# Fitting an antibody Fv to a Wolbachia tetratricopeptide repeat protein

A phenylalanine near the C-terminal end of the target sequence stands out at this site, with two loops of the starting antibody meeting on its ring. The target is a tetratricopeptide repeat protein from an unclassified Wolbachia, possibly just one domain of it.

Target sequence: MFERVSPVFEKHYGSGHIQVAKLLVSHGGTHGDLGDHKEKKELLEQAFPIFEEHYGPDHPEVAKLLADLCEVYGTLGDHKKQQESFARAVSIFKEHQSPNHF

Starting Fv: VH: EVQLVESGGGVVQPGGSLRLSCAASGFFIVLRNAHWVRQAPGKGLEWVSVIDPYEGDTYYADSVKGRFSISRDDSKNSLYLQMNSLRTEDTALYYCAKESDRRRTGDENEAKYFDVWGQGTTVTVSS VL: QSVLTQPPSASGTPGQRVTISCSGSSSNIGRSGVNWYQQLPGTAPKLLIYSNNKRASGVPDRFSGSKSGTSASLAISGLQSEDEADYYCAALESGFVWVFGGGTKLTVL

Folding the sequences together gives this model.
Amino acid sequence: MFERVSPVFEKHYGSGHIQVAKLLVSHGGTHGDLGDHKEKKELLEQAFPIFEEHYGPDHPEVAKLLADLCEVYGTLGDHKKQQESFARAVSIFKEHQSPNHF
Amino acid sequence: EVQLVESGGGVVQPGGSLRLSCAASGFFIVLRNAHWVRQAPGKGLEWVSVIDPYEGDTYYADSVKGRFSISRDDSKNSLYLQMNSLRTEDTALYYCAKESDRRRTGDENEAKYFDVWGQGTTVTVSS
Amino acid sequence: QSVLTQPPSASGTPGQRVTISCSGSSSNIGRSGVNWYQQLPGTAPKLLIYSNNKRASGVPDRFSGSKSGTSASLAISGLQSEDEADYYCAALESGFVWVFGGGTKLTVL
């Protein structure tokens, strides 16, 4: 059984709202701290399409969430999803880094 | 099977240089803040340096500023520490460590920690 | 000199409760979460406590942490021989810079 974002919060903002997605990420982190890596993955996966829609698929905030997913996939042994998340996150980070930062 | 493996340690004379490497497996250290932490023989832990993967900013302990340089190679999933102008007080076991990806609503600094450590590589600076 | 101050040693017998103090300042413990690391002989440090009082995954509930002002404490109840180790507190100093305590060697008598 899961602990998901409160029904009260979803009523206030709606289930597809970016603020709900941010709380899903935070709640996922709490589960990860407790060793509940499968629940962390599920919460991050729920948040991901909302992040993509809100920010756009190549936005740094999407890349940061991809980095979170990459780590949880690695922990759970899903190497295919891990590599896909890694490659995409690195690609976005590189495109947003200024030449002055290298 | 999450690992960090340090290498490149050795014995050098004062004023010499060494380059340490840290290779990650089972996860991607280059996506996170990554650190060097050292421990002199019989002494405690001392933080040395960090690199931010997103903006590439670097920070150093005062004891090593101007002499050490941290870097990374995304394609090799590796972290490096270039150590120049070495001194006897730099003698230590050097660990590579991953900062947590912990994000919370509110103050993110409250929940940060080192969640993965390597076993270290030994640097000895002696004449 | 460590930025955070810990007693250099502590001891207890099996079953007792031992506390280890960590004293810092407003620039570190006063505004950042405190972590505690255990280092068994010949091994890398291992996270015990983060965010002042939260246990890392797999850490028994006989380990607990607390913070008051610029000071922190690690408590080990029901002391066991396997708890013999070095213990370090740590905190962020300025967002990116970390500081450690000098370490406490715990002996189980």
């Amino acid at each position: 059984m899961f602990e998901r974002v409160s029904p009260v919060f979803e009523k206030h903002y709606g289930s597809g709202h970016i603020q709900v997605a941010k709380l899903l990420v935070s709640h996922g982190g709490t589960h990860g701290d407790l060793g509940d890596h499968k629940e962390k993955k599920e919460l991050l996966e729920q948040a991901f399409p909302i992040f993509e829609e809100h920010y756009g698929p190549d936005h740094p905030e999407v890349a940061k969430l991809l980095a979170d997913l990459c780590e949880v996939y690695g922990t759970l042994g899903d190497h295919k999803k891990q590599q896909e998340s890694f490659a995409r996150a690195v690609s976005i980070f590189k495109e947003h880094q200024s030449p002055n930062h290298f | 099977e999450v690992q960090l493996v340090e290498s490149g340690g050795g014995v050098v004379q004062p004023g010499g240089s060494l380059r340490l490497s840290c290779a990650a497996s089972g996860f991607f250290i280059v996506l996170r803040n990554a650190h060097w932490v050292r421990q002199a023989p019989g002494k405690g832990l001392e933080w040395v340096s960090v690199i931010d993967p997103y903006e590439g900013d670097t920070y150093y302990a005062d004891s090593v500023k101007g002499r050490f340089s941290i870097s990374r190679d995304d394609s090799k999933n590796s972290l490096y520490l270039q150590m120049n102008s070495l001194r006897t007080e730099d003698t230590a076991l050097y660990y590579c460590a991953k900062e947590s990806d912990r994000r919370r609503t509110g103050d993110e600094n409250e929940a940060k920690y080192f969640d993965v450590w390597g076993q270290g590589t030994t640097v000895t600076v002696s004449s | 000199q460590s930025v955070l101050t810990q007693p250099p040693s502590a001891s207890g017998t099996p079953g007792q409760r031992v506390t280890i103090s960590c004293s810092g300042s407003s620039s570190n413990i006063g505004r950042s979460g405190v972590n505690w690391y255990q280092q068994l002989p010949g091994t890398a440090p291992k996270l015990l406590i983060y965010s002042n009082n939260k246990r890392a995954s797999g850490v028994p509930d006989r380990f607990s942490g607390s913070k008051s002002g610029t000071s922190a404490s690690l408590a080990i109840s029901g002391l066991q021989s396997e708890d013999e180790a070095d213990y370090y507190c740590a905190a962020l100093e300025s967002g990116f810079v970390w500081v450690f305590g000098g370490g406490t060697k715990l002996t189980v008598l």

Every structure and effect here is predicted, and none rests on a binding measurement. Numbering runs sequentially along each chain. Antibody residues carry VH or VL, and all others belong to the target. Each mutant is built on and compared with the current lead, initially the starting Fv.

## CDR-H1, CDR-H3 and the target helices

VH L31M replaces a leucine nestled among target A67, C70, F86 and F93. The result is a predicted loss. The mutant has no reliable modelled pose, so it is only an inference that the longer, more flexible methionine fits this hydrophobic patch less well.

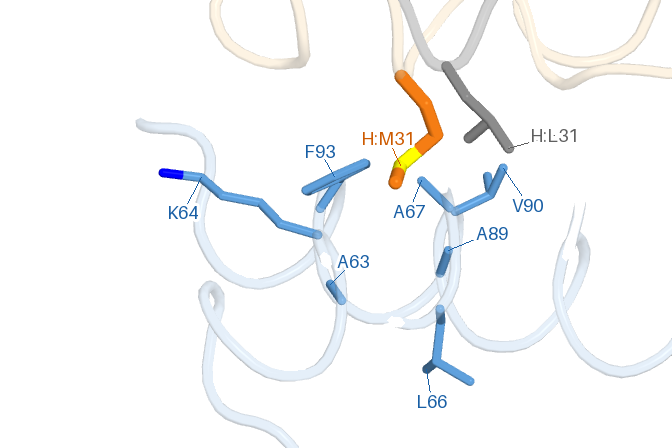
VH L31M overlaid on the current lead's pose near target A67, A89 and F93, with the old side chain gray, the new one orange and target residues blue. Throughout, dashed lines are the polar contacts of just the one model drawn; the text follows the consensus of the predictions, so the two can differ.

VH L31I/E55N swaps the same leucine for its isomer and changes a CDR-H2 glutamate that touches target H101. Together they are predicted to weaken binding, and the Fv's placement becomes uncertain. Isoleucine branches closer to the backbone and may fit poorly, but either mutation could be responsible.

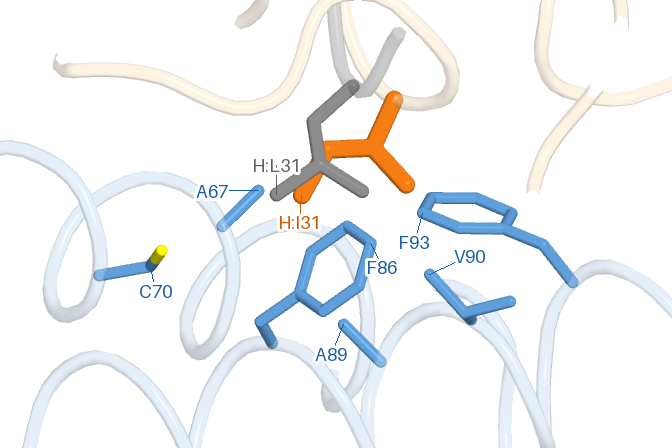
VH L31I beside target A67, C70, F86 and F93.

VH T105V alters a CDR-H3 threonine with no consistent target contact. It is predicted to improve binding and becomes the current lead. The valine rests against target L23, and VH P53 picks up F93. Replacing a hydroxyl with a methyl keeps the shape while probably making a better neighbour for leucine.

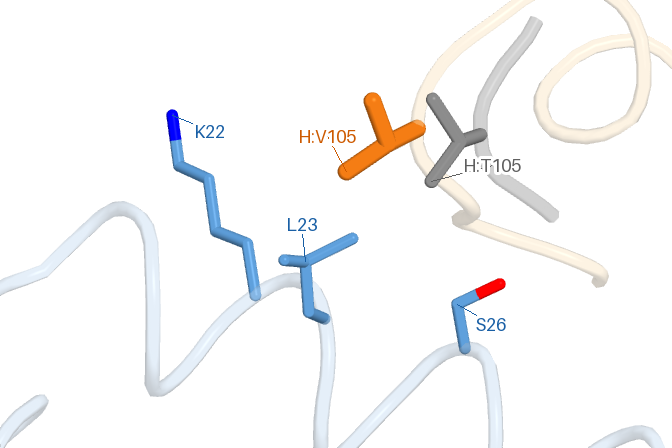
VH T105V with target K22, L23 and S26.

VH L31P puts proline where leucine meets target A67, C70, F86 and F93. A large predicted loss follows, with no dependable pose. Proline has less reach and constrains the backbone. Since methionine also falls short, the patch seems to need leucine's shape as well as its hydrophobicity.

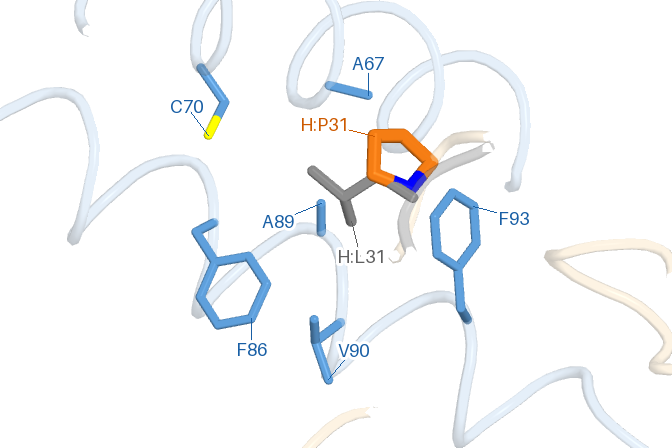
VH L31P overlaid on the current lead's pose, near target A67, C70, F86 and F93.

## The target's acidic residues

VH R32, in CDR-H1, lies against target A67 and forms salt bridges with D68 and E71. VH R32S is predicted to impair binding severely. Its contacts cannot be assigned, but serine plausibly lacks both the length and the charge to engage those carboxylates.

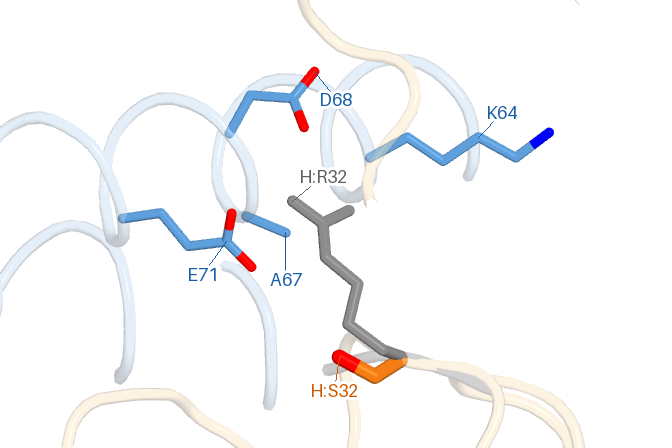
VH R32S on the current lead's pose, with target A67, D68 and E71.

VH R32Y offers the same acidic pair an aromatic ring and a hydroxyl. This too is a large predicted loss, leaving the pose unresolved. That both small and bulky neutral residues fare badly suggests the positive charge matters.

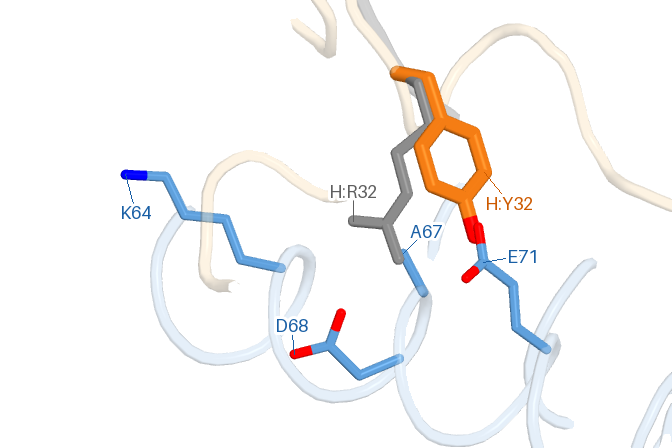
VH R32Y on the current lead's pose, facing target K64, D68 and E71.

VH K98V replaces the lysine at the base of CDR-H3 that pairs with target E71. Predicted binding weakens sharply, and no clear arrangement emerges. Losing the salt bridge is a likely cause, though the lysine may also support its own loop.

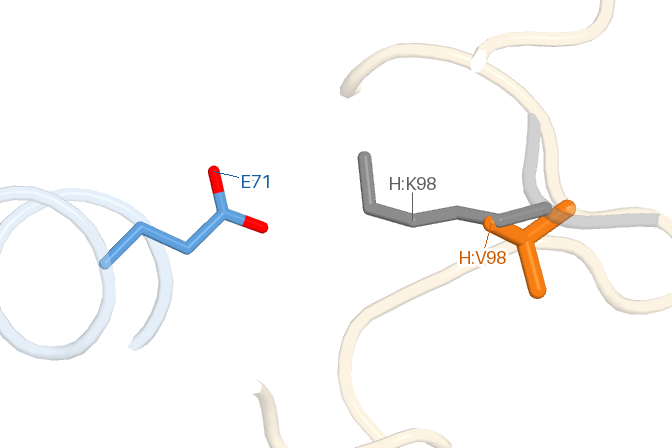
VH K98V on the current lead's pose, beside target E71.

VH R104K keeps the charge of a CDR-H3 arginine that forms a salt bridge with target D33. The mutation is predicted to impair binding. Lysine finds no lasting partner, the Fv shifts, and contacts from VH P53 to F93 and VH D74 to K94 disappear. Arginine's longer reach and broad guanidinium group may be what holds D33.

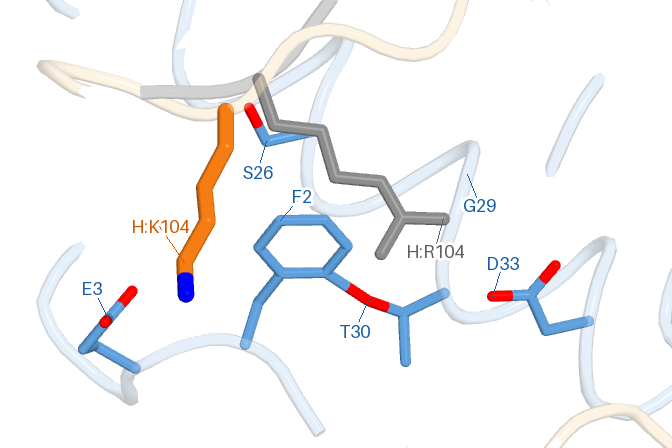
VH R104K near target S26, G29, T30 and D33.

## Around the target's C-terminal end

VH F28L/Y54F changes a CDR-H1 phenylalanine lying on target C70, Q82 and F86, and a CDR-H2 tyrosine touching K64 and F93. The pair brings a large predicted loss. Without a trustworthy pose or separate mutants, the missing ring and the missing hydroxyl cannot be told apart as causes.

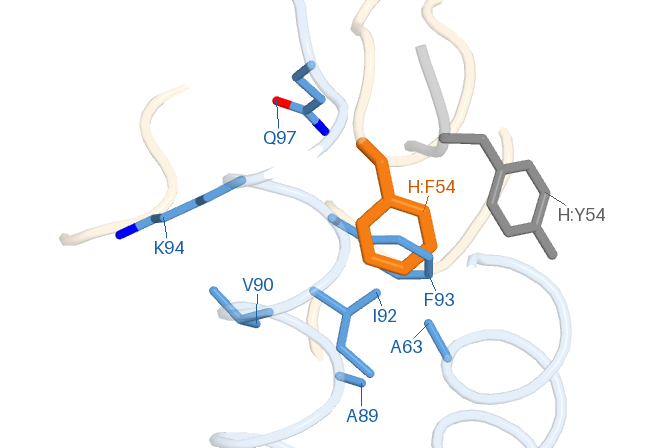
VH Y54F overlaid on the current lead's pose, near target F93, K94 and Q97.

VH Y54V/G56L shrinks that tyrosine and enlarges a glycine whose backbone hydrogen-bonds to target H101. Predicted binding is essentially unchanged, so the current lead stays. The valine keeps F93 but drops K64, while the leucine reaches Q97 and H101. Elsewhere, VH R102 gains G29 and VH D74 loses K94. These trades may simply cancel.

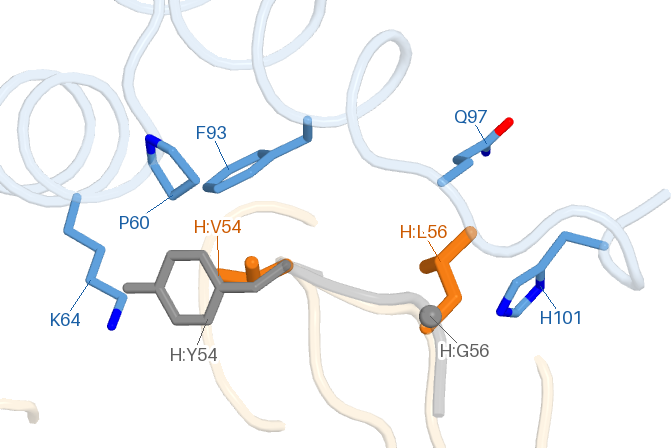
VH Y54V/G56L with target K64, F93, Q97 and H101.

## CDR-H3 and its neighbouring loops

VH R102N replaces a CDR-H3 arginine that pairs with target D33 but also sits near the positive K40. The outcome is a large predicted gain, and this mutant becomes the current lead. Asparagine settles against G29, G32 and D33, hydrogen-bonding to both D33 and K40. VH D101 gains a salt bridge to K40, although it also comes up against the like-charged E71. A neutral amide can both donate and accept hydrogen bonds, so it probably serves this mixed-charge spot without repelling the lysine.

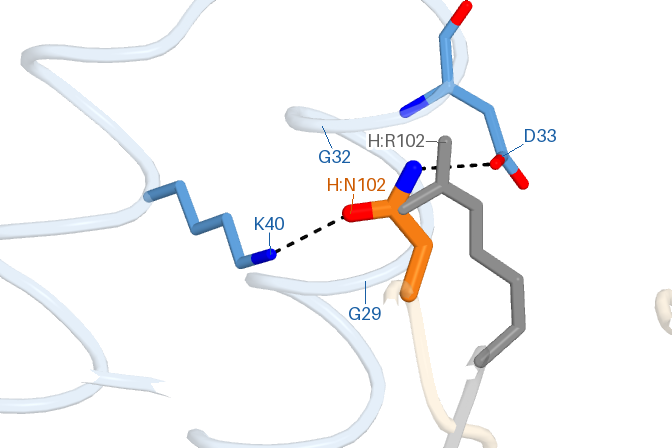
VH R102N among target G29, G32, D33 and K40, with the old binder overlaid on the new pose.

VH F28L/K98A removes the ring lying on target C70, Q82 and F86, along with a lysine that now only grazes E71. The combination is predicted to weaken binding greatly, and its pose is unreliable. Both positions figure in earlier losses, but their shares here cannot be separated.

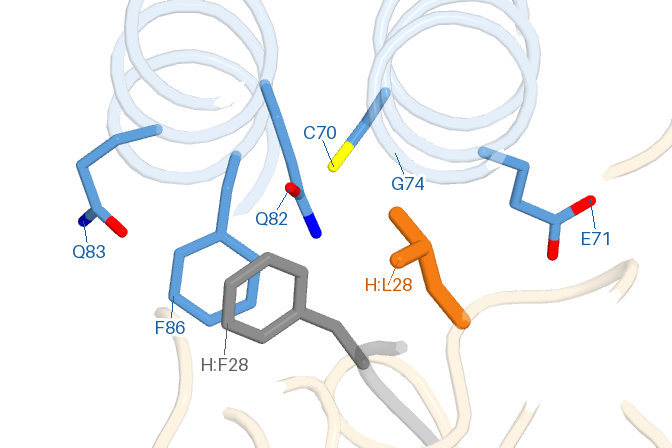
VH F28L beside target C70, Q82 and F86.

VH P53V replaces a CDR-H2 proline that, in the current lead, just brushes target Q97. The predicted loss is large. Valine contacts F93 and makes a backbone hydrogen bond to Q97, while VL Y50 gains one to D33. However, VH R104 loses S26 and T30, and VH D101 no longer rests on E71. The local contacts do not explain the result; removing proline may disturb how the other loops sit.

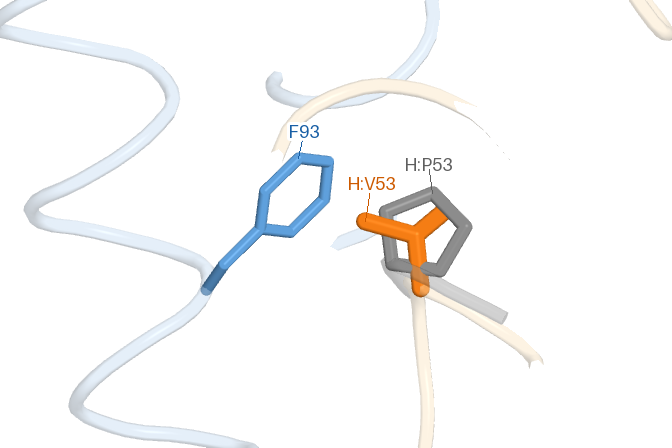
VH P53V next to target F93.

VH P53V/R103Y repeats that mutation and also replaces a CDR-H3 arginine salt-bridged to target D68. This pair is predicted to strengthen binding, and both mutations enter the current lead. The Fv shifts, with the tyrosine lodged among K22, V25, F51, E61, K64 and L65 and hydrogen-bonded to E61, including its backbone. VH V53 touches F93, VH L31 adds A89, and VH D52 hydrogen-bonds to S98. VH Y54 trades K64 for P60, and VH N102 leaves G29.

Because the valine alone is unfavourable, the tyrosine probably drives the gain, covering nonpolar surface while anchoring its hydroxyl. Whether the valine helps in this new pose is unknown.

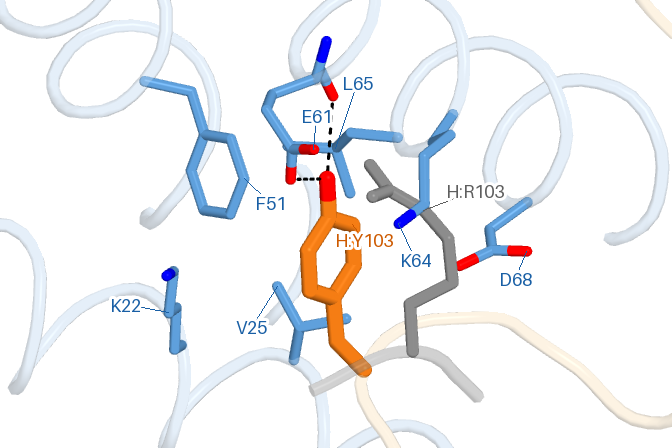
VH R103Y among target K22, V25, F51, E61, K64 and L65, with the old binder overlaid on the new pose.

## CDR-H2 and the target's C-terminal loop

VH Y54T/R104P changes a tyrosine now spread across target P60, F93 and H96 through P99, plus the arginine touching G29 and pairing with D33. A large predicted loss results. Threonine retains only P60, and proline holds no stable contact. The pose moves, separating VH K98 from E71 and VH F28 from Q82 despite some new contacts elsewhere. Lost aromatic surface, lost charge and a constrained CDR-H3 could all contribute.

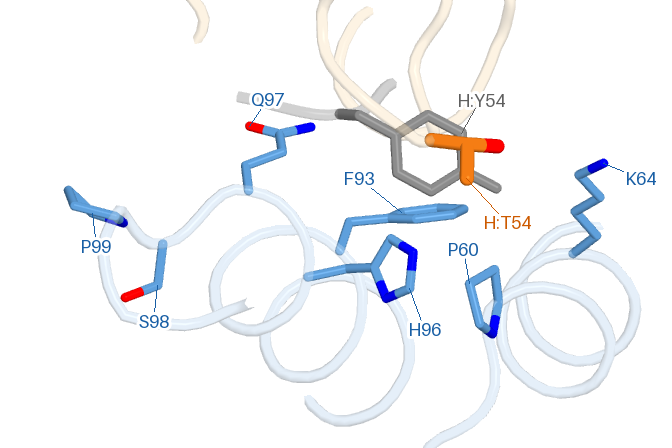
VH Y54T with target P60, F93, H96, Q97, S98 and P99.

VH V30E/Y54V replaces the same tyrosine and a CDR-H1 valine resting on target F86. It is predicted to impair binding. The glutamate lies against F86 and V90, while the new valine touches K64 and F93 and hydrogen-bonds through its backbone to Q97. VH D52 loses S98, VH N102 its packing against D68, and VH Y103 its contact with K22. A charge on hydrophobic surface may be costly, as may thinner coverage of the target loop, but neither is tested alone.

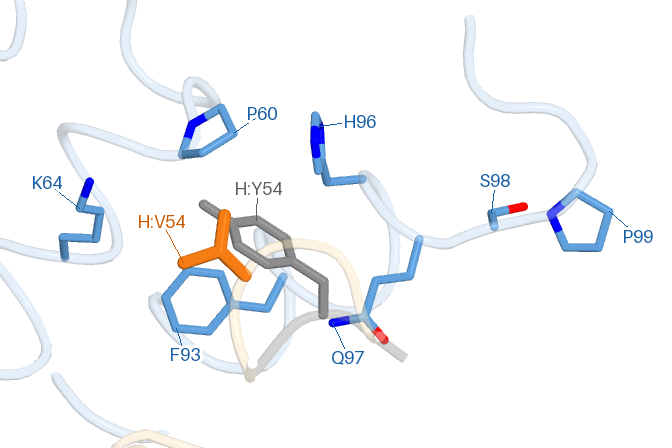
VH Y54V near target P60, K64, F93 and Q97.

## The whole interface

The best design carries VH P53V/R102N/R103Y/T105V with VL unchanged, a large predicted gain over the starting Fv.

Final Fv: VH: EVQLVESGGGVVQPGGSLRLSCAASGFFIVLRNAHWVRQAPGKGLEWVSVIDVYEGDTYYADSVKGRFSISRDDSKNSLYLQMNSLRTEDTALYYCAKESDNYRVGDENEAKYFDVWGQGTTVTVSS VL: QSVLTQPPSASGTPGQRVTISCSGSSSNIGRSGVNWYQQLPGTAPKLLIYSNNKRASGVPDRFSGSKSGTSASLAISGLQSEDEADYYCAALESGFVWVFGGGTKLTVL

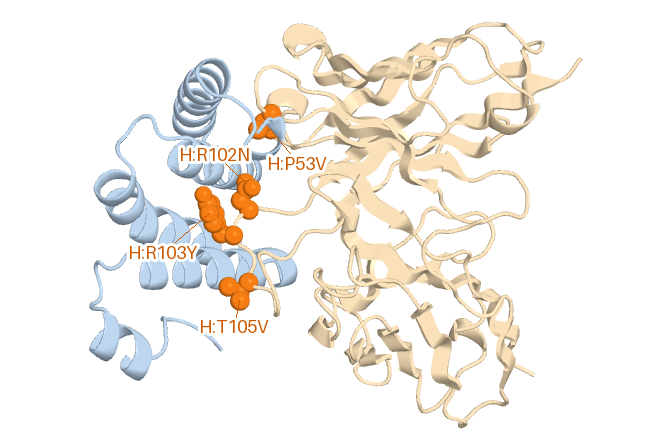
The final complex, with the target pale blue, the binder pale orange and side chains that differ from the start as orange spheres.

The predictions favor an interface carried by VH, with closely fitted hydrophobic residues on target C70, F86 and F93. Leucine is preferred at VH 31. The rings of VH F28 and VH Y54 look worth keeping, though neither is mutated alone and one double mutant tolerates losing the tyrosine.

Positive charge is favored at particular spots: VH R32 for target D68 and E71, VH K98 for E71, and arginine over lysine at VH 104 for D33. Elsewhere in CDR-H3, the predictions favor a neutral amide at VH 102, a tyrosine at VH 103 reaching toward target F51 and E61, and a small nonpolar residue at VH 105. They argue against neutralizing those basic anchors, placing a positive charge beside target K40, reshaping VH L31, or adopting VH P53V without VH R103Y.